# Side-chain replacements in a minibinder against the N-acyltransferase YncA

The target is the N-acyltransferase YncA from Pseudomonadota.

Target sequence: MAIIRDATERDIASILVILNDAIETTTASWDHEKSTPERCTAWYEARRAKGFPVLVAEEEGNVIGFASFDIFRPFQGFLHTAEHSIYVARDARRQGAGRALIAELAARARALDMHVLVAGIEANNAASIALHQQAGFEAVGRLPQVGRKFNRWLDLVFMQKALG

Starting binder sequence: MTKAERKAKRERILKQARYGTRTHTELIAKYAKEGDKAEAQKYAQDLKIAIWRTAYFLEKVRRSQ

Predicted starting complex, target first:
Amino acid sequence: MAIIRDATERDIASILVILNDAIETTTASWDHEKSTPERCTAWYEARRAKGFPVLVAEEEGNVIGFASFDIFRPFQGFLHTAEHSIYVARDARRQGAGRALIAELAARARALDMHVLVAGIEANNAASIALHQQAGFEAVGRLPQVGRKFNRWLDLVFMQKALG
Amino acid sequence: MTKAERKAKRERILKQARYGTRTHTELIAKYAKEGDKAEAQKYAQDLKIAIWRTAYFLEKVRRSQ
């Protein structure tokens, strides 16, 4: 059973491994180049500097997932709308880590007066779409062919959940 | 909220704001020195967001009087 907790600096190496696997082998990230320890540390520090959480899922002492959120768009009108990212290691046992991360992240977003949580998911990622539907998100839009990775065009599906 | 609760919340907000401003400024300076304009500008935008959230939460506390 995975435990959800705040990340510390000790978790950055584990986060980086999960992130770089996602960058290199999946469309969960649309980045083309792997991150570095320095960039991952900067990312972590910047989220905390805004008062936003960085969460890890830990199972038997191992970090098997992480999640965070940021403002959806950098304008005052979006100050109560967050977009999140959730990553779970591919070979992690099916222990509900993604669902647990989404649930805790939503609670943290509500505590910070976020009104809506948004996910942008590649259209072929049926597992992620189903996971978010089960967590109470609703698909609200599709942008065809707005991304490019692995020499193919990617459709973006936006899903959102009102937090209260 | 009580007067004591408002004071405590205001102090927490300001503590977070001082931490956030210092951290963002350091990240901006780091990437500017390395010549990475895009990254420096990203952290400048983050600082702006943090300032807006600070203002929002301080006003919320003020209105709770």

All structures and binding changes described here are computed predictions, not measurements.

## 1. Y19G, T23S, Y43E and K48Q

As far as binding the target goes, Y19G, T23S, Y43E and K48Q together are predicted to be highly detrimental. In the binder's first helix, Y19 lies against target R48 and A49, and T23 against target E45 and A49; glycine loses this packing and serine keeps only a trace. In the second helix, E43 merely grazes target A46, while position 48 has no stable contact either way. Lost packing probably explains the drop, and the starting sequence remains the working design.

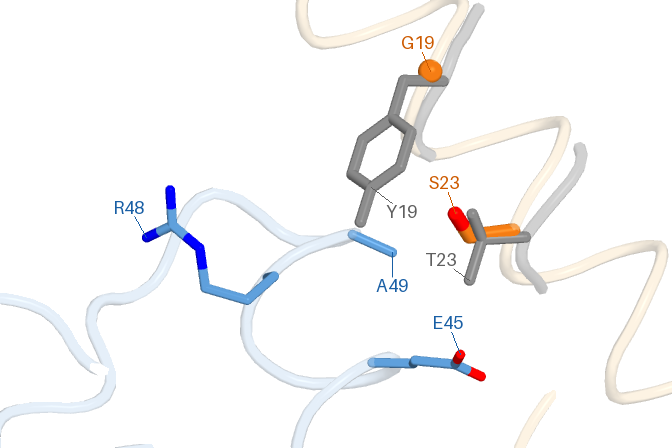
Y19G and T23S, with old side chains in gray, new ones in orange, and target E45, R48 and A49 in blue. The close-ups each come from a single predicted structure, whose polar contacts are dashed; the text counts only contacts that most of the models share.

## 2. R53K

The predicted binding outcome for R53K, relative to the working design, is a loss. From the second helix, arginine rests on target F52 and hydrogen-bonds to the backbone of target L79 and L112. Lysine retains only the F52 contact, suggesting that positive charge cannot substitute for the branched hydrogen-bond donor of arginine. R53 stays.

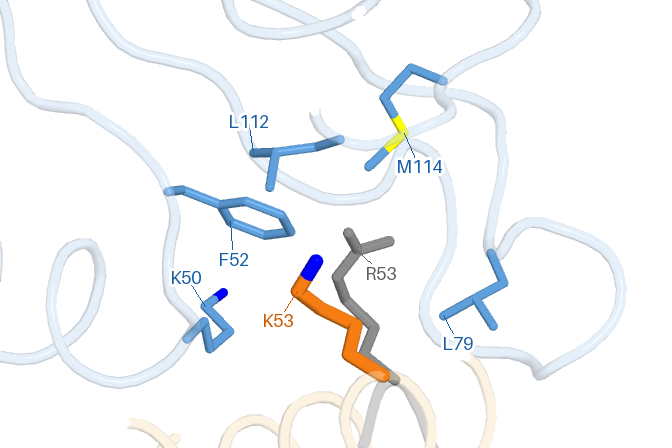
R53K with target F52, L79 and L112.

## 3. Q16R, H24N, Y43E and F57L

The expected effect of Q16R, H24N, Y43E and F57L is much weaker binding. Beforehand, binder Q16 hydrogen-bonds to the backbone of target R48 and A49, while H24 meets target A49 and K50, Y43 target A46, and F57 target L112 and D113. The variant cannot be placed reliably on the target, so its contacts cannot single out a cause. It is set aside.

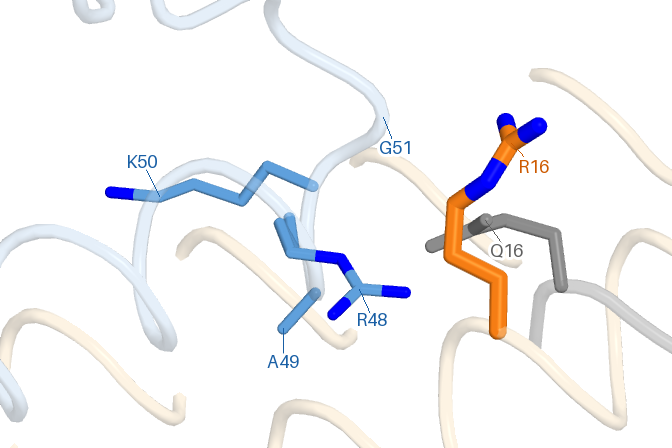
Q16R with target R48, A49, K50 and G51.

## 4. H24F, K30M, I49Y and F57L

The modelled affinity of the variant with H24F, K30M, I49Y and F57L comes out about even with the working design. Binder F24 adds target A46, and Y49 exchanges target P74 for F52 and L79. Binder L57 lets go of target L112 and D113, and position 30 stays out of contact. Gains and losses may cancel, and none of the replacements is kept.

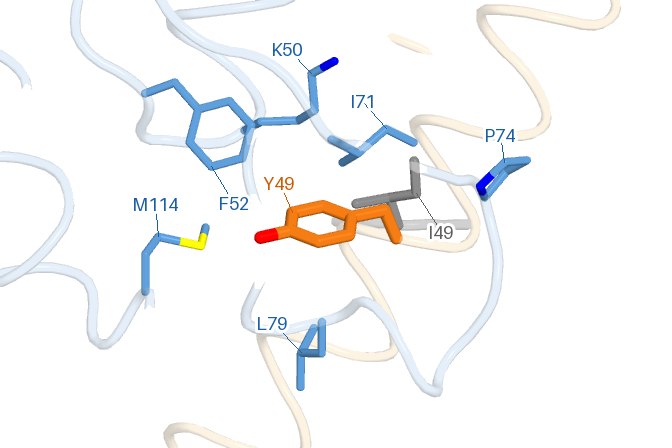
I49Y with target K50, F52, I71, P74 and L79.

## 5. E26R

E26R is predicted to strengthen binding. Glutamate at this first-helix position has no lasting target contact, whereas arginine forms a salt bridge with target E45, and binder Y43 also picks up target A42. Exchanging a negative charge for a positive one near a target carboxylate plausibly accounts for the gain. R26 enters the working design.

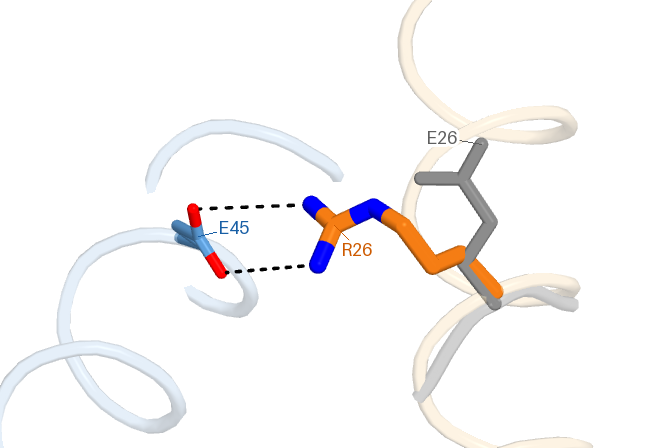
E26R with target E45.

## 6. Y31I

For Y31I, computed binding to the target is far lower. Y31, late in the binder's first helix, sits against target A42. With isoleucine no dependable bound arrangement emerges, so the cause is uncertain, although a shorter, beta-branched side chain may be a poor substitute for the broad ring. Y31 is retained.

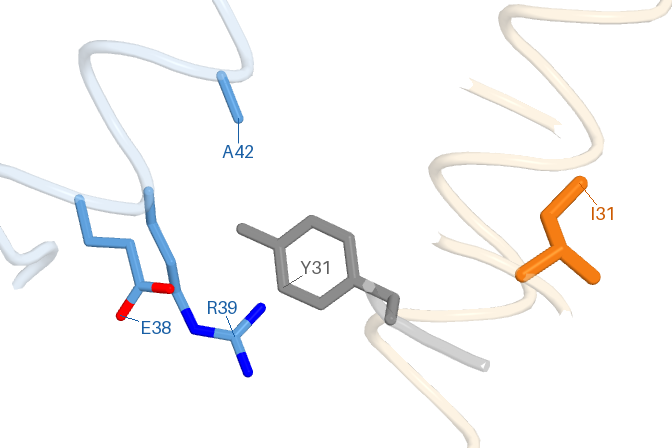
Y31I, laid onto the earlier design's pose, with target E38, R39 and A42.

## 7. G20A, E34A, A50S and F57L

For binding, the combination of G20A, E34A, A50S and F57L is predicted to be roughly neutral. Binder A20 settles against target A49, and E34A removes a negative charge near target E38. Against this, binder S50 only brushes target K50, and L57 again disengages. These effects may offset one another, and the working design is unchanged.

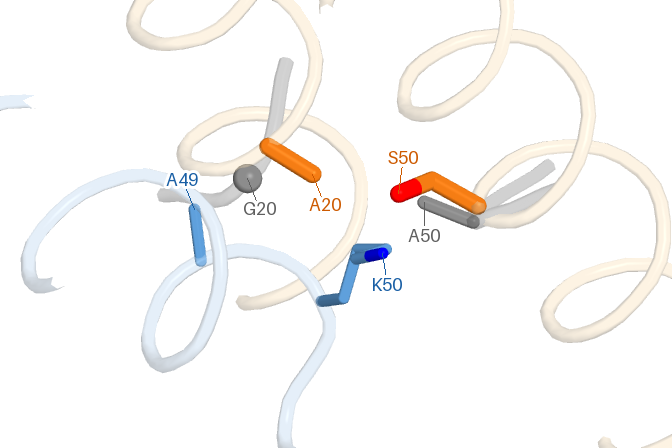
A50S and G20A with target A49 and K50.

## 8. A50L

Compared with the working design, the computed outcome for A50L is a wash. Alanine and leucine at this second-helix position both touch target K50, while binder Y19 loses target R48 in the variant. The site appears to have room for a larger side chain without rewarding leucine, which is not adopted.

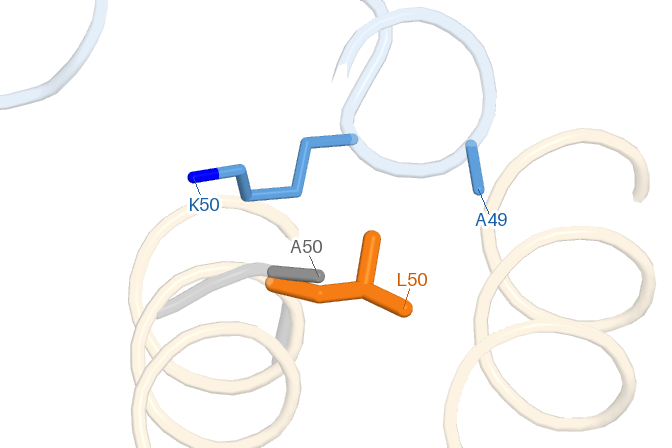
A50L with target A49 and K50.

## 9. D46T

D46T is expected to make binding weaker. In the second helix, D46 forms a salt bridge with target K50, although it also lies near the like-charged target D70. Threonine still touches K50 but cannot pair with its charge, and binder H24 and L27 lose target K50 and A46, respectively. The salt bridge seems worth more than any repulsion costs, and D46 stays.

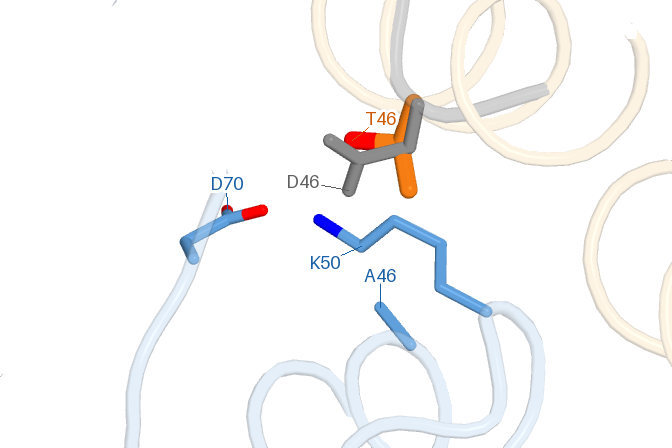
D46T with target A46, K50 and D70.

## 10. T21A

The predicted affinity of the T21A variant comes out level with the working design. Neither side chain at this first-helix position holds a contact with the target, which is consistent with the lack of effect. The replacement is not carried forward.

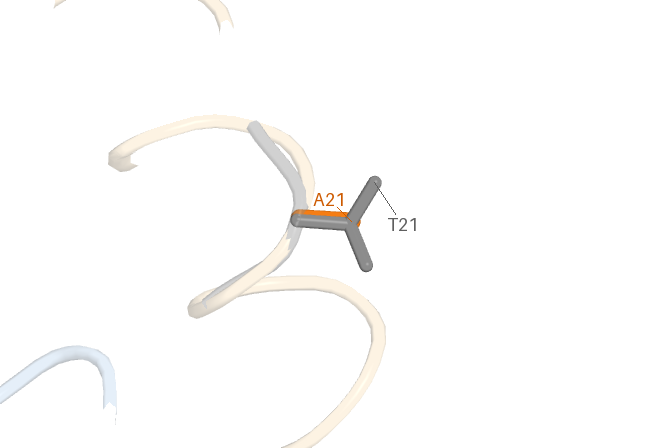
T21A, with no target residue close enough to be drawn.

## 11. Y56K

In the prediction, Y56K weakens binding greatly. Y56, toward the end of the second helix, lies across target H80 and D113 and hydrogen-bonds to D113. Lysine contacts target L79 instead, and the neighboring binder F57 loses target L112 and D113. The tyrosine may therefore both grip this patch and help seat its neighbor. It is retained.

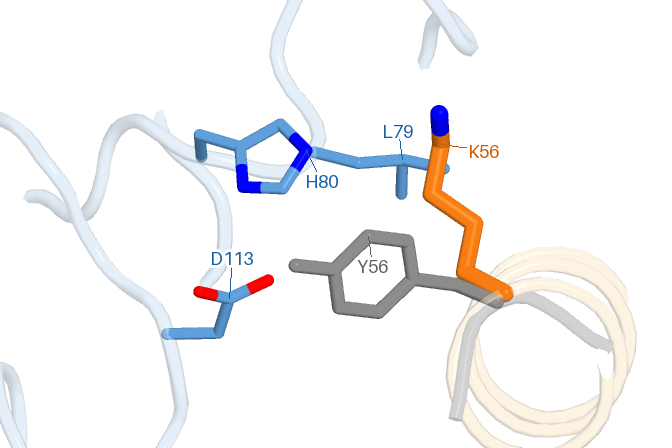
Y56K with target L79, H80 and D113.

## 12. Y31W

For Y31W, modelled binding is essentially steady. Tryptophan gives up target A42 and leans on target E38 and R39. Taken with Y31I, this suggests that a large aromatic side chain matters more here than the particular residue it touches. The working design keeps tyrosine.

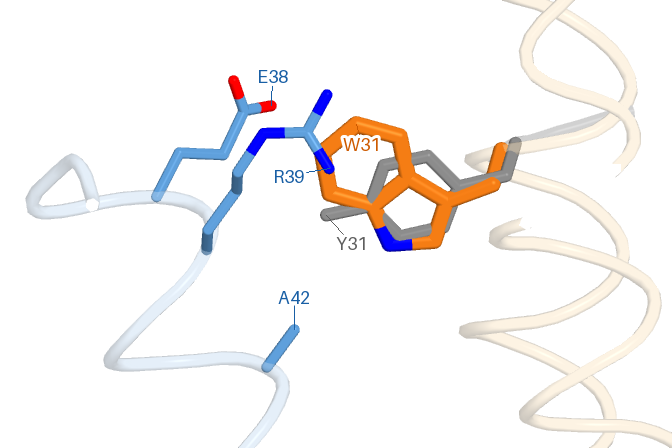
Y31W with target E38, R39 and A42.

## 13. Y56R

Where binding is concerned, Y56R is predicted to be strongly detrimental. Arginine does engage the site, touching and hydrogen-bonding to target H80 and forming a salt bridge with target D113. However, binder F57 again loses its packing, and binder R53 loses its bond to the backbone of target L79. Complementary charge apparently cannot replace the tyrosine ring, and Y56 stays.

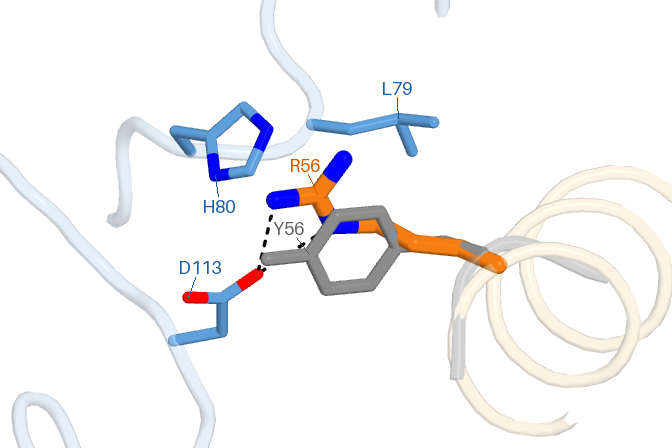
Y56R with target L79, H80 and D113.

## 14. K9E, E39L, Y43F and A50V

The predicted outcome for K9E, E39L, Y43F and A50V, against the working design, is a gain in binding. Binder F43 keeps the tyrosine's contacts with target A42 and A46, and V50 stays on target K50. E39L trades a salt bridge with target R39 for a glancing contact, and position 9 remains uninvolved. A more hydrophobic second helix may suit this alanine-rich surface, but the contacts do not clearly explain the gain, and no replacement is isolated. All four are carried forward.

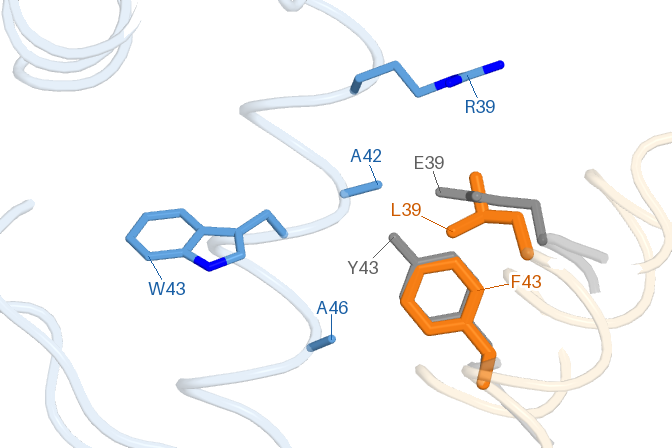
Y43F and E39L with target R39, A42, W43 and A46.

## 15. Y19W, L39F, F43S and F57N

With Y19W, L39F, F43S and F57N, binding is expected to become neither appreciably stronger nor weaker. Binder W19 preserves the packing on target R48 and A49, and F39 rests on target R39, whereas S43 and N57 fall out of contact. The larger rings may compensate for those losses, but the effects cannot be separated. The working design stands.

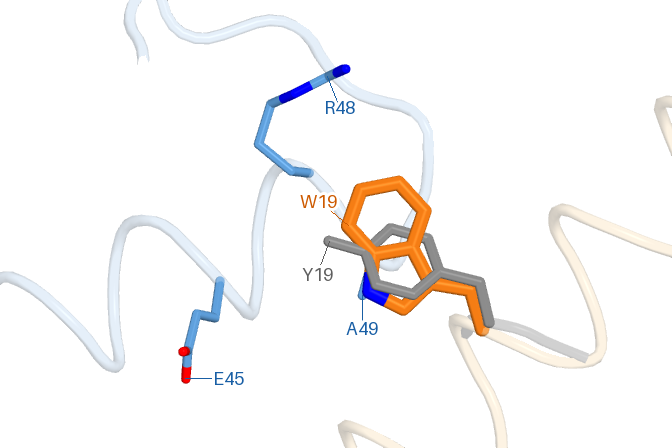
Y19W with target E45, R48 and A49.

## 16. Y56N

The computed affinity of the Y56N variant comes out behind the working design. The short asparagine only skims target L79 and H80 and makes no hydrogen bond to target D113. As with arginine, binder F57 disengages and R53 loses its bond to target L79. A small polar group thus seems unable to fill the tyrosine's place, and it is not kept.

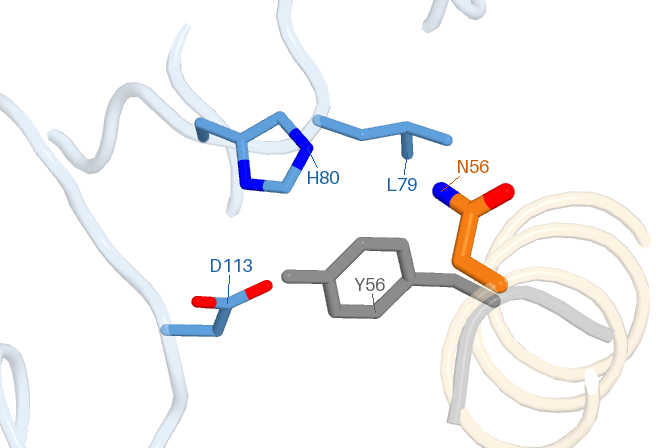
Y56N with target L79, H80 and D113.

## 17. R26K

R26K is predicted to leave binding much as it is. Lysine does not maintain the salt bridge with target E45, so that pairing appears dispensable. The earlier benefit of E26R may instead reflect removal of the glutamate, or a looser attraction that either positive residue supplies. R26 remains.

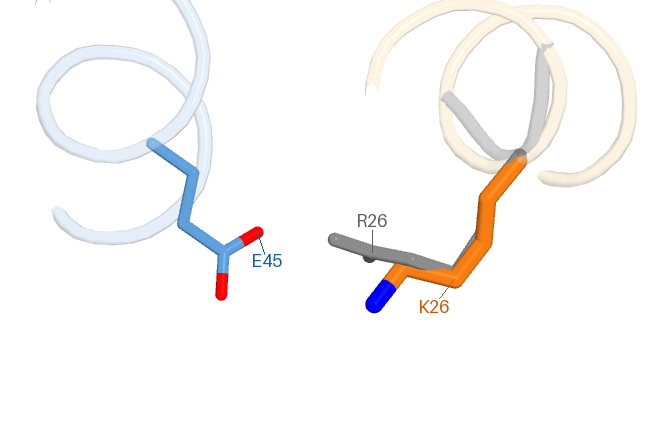
R26K with target E45.

## 18. H24L

For H24L, predicted binding to the target is higher. Histidine and leucine at this first-helix position both lie against target A46 and A49, so a change of partners does not explain the result. Nonpolar leucine is plausibly a better match for the alanine methyl groups than a polar imidazole. L24 joins the working design.

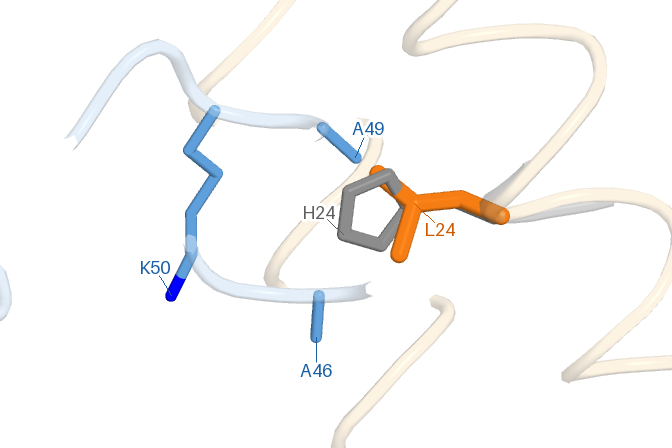
H24L with target A46, A49 and K50.

## Final design and the target's preferences

The best design overall carries K9E, H24L, E26R, E39L, Y43F and A50V, and is predicted to bind far better than the starting sequence.

Final binder sequence: MTKAERKAERERILKQARYGTRTLTRLIAKYAKEGDKALAQKFAQDLKIVIWRTAYFLEKVRRSQ

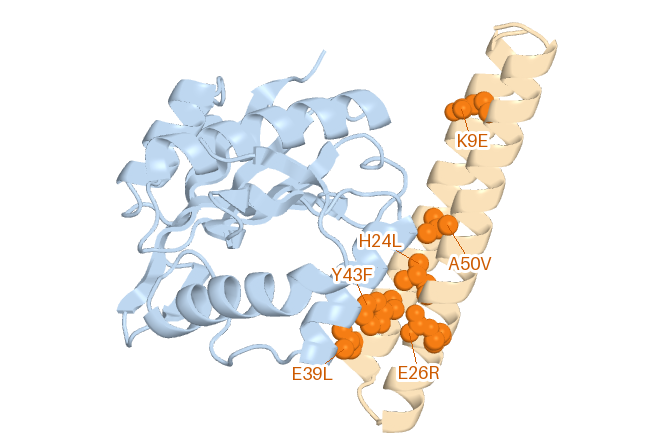
The final complex, with the target in pale blue, the binder in pale orange, and side chains that differ from the start as orange spheres.

The predictions favor a largely nonpolar face against the target helix bearing A42, A46 and A49. The binder supplies it through Y19, T23, L24, L27, Y31 and F43, with leucine preferred to histidine at 24 and a large aromatic ring preferred to isoleucine at 31. Beside this face, they favor a positive residue at binder position 26, near target E45, and aspartate at binder position 46, paired with target K50.

On the target's loops, the favored binder residues are arginine at 53, which bonds to the backbone, and tyrosine at 56, which covers target H80 and D113. Binder Q16, I49, W52 and K60 also contact the target, although their individual contributions are untested. Binder positions 21 and 50 appear tolerant, as does 57 within combined replacements.

The predictions argue against stripping side-chain packing from binder positions 19, 23 and 43 together, and against glutamate at 26, isoleucine at 31, threonine at 46 and lysine at 53. Most consistently, they disfavor exchanging Y56 for a positive or small polar residue, even one that forms a new salt bridge.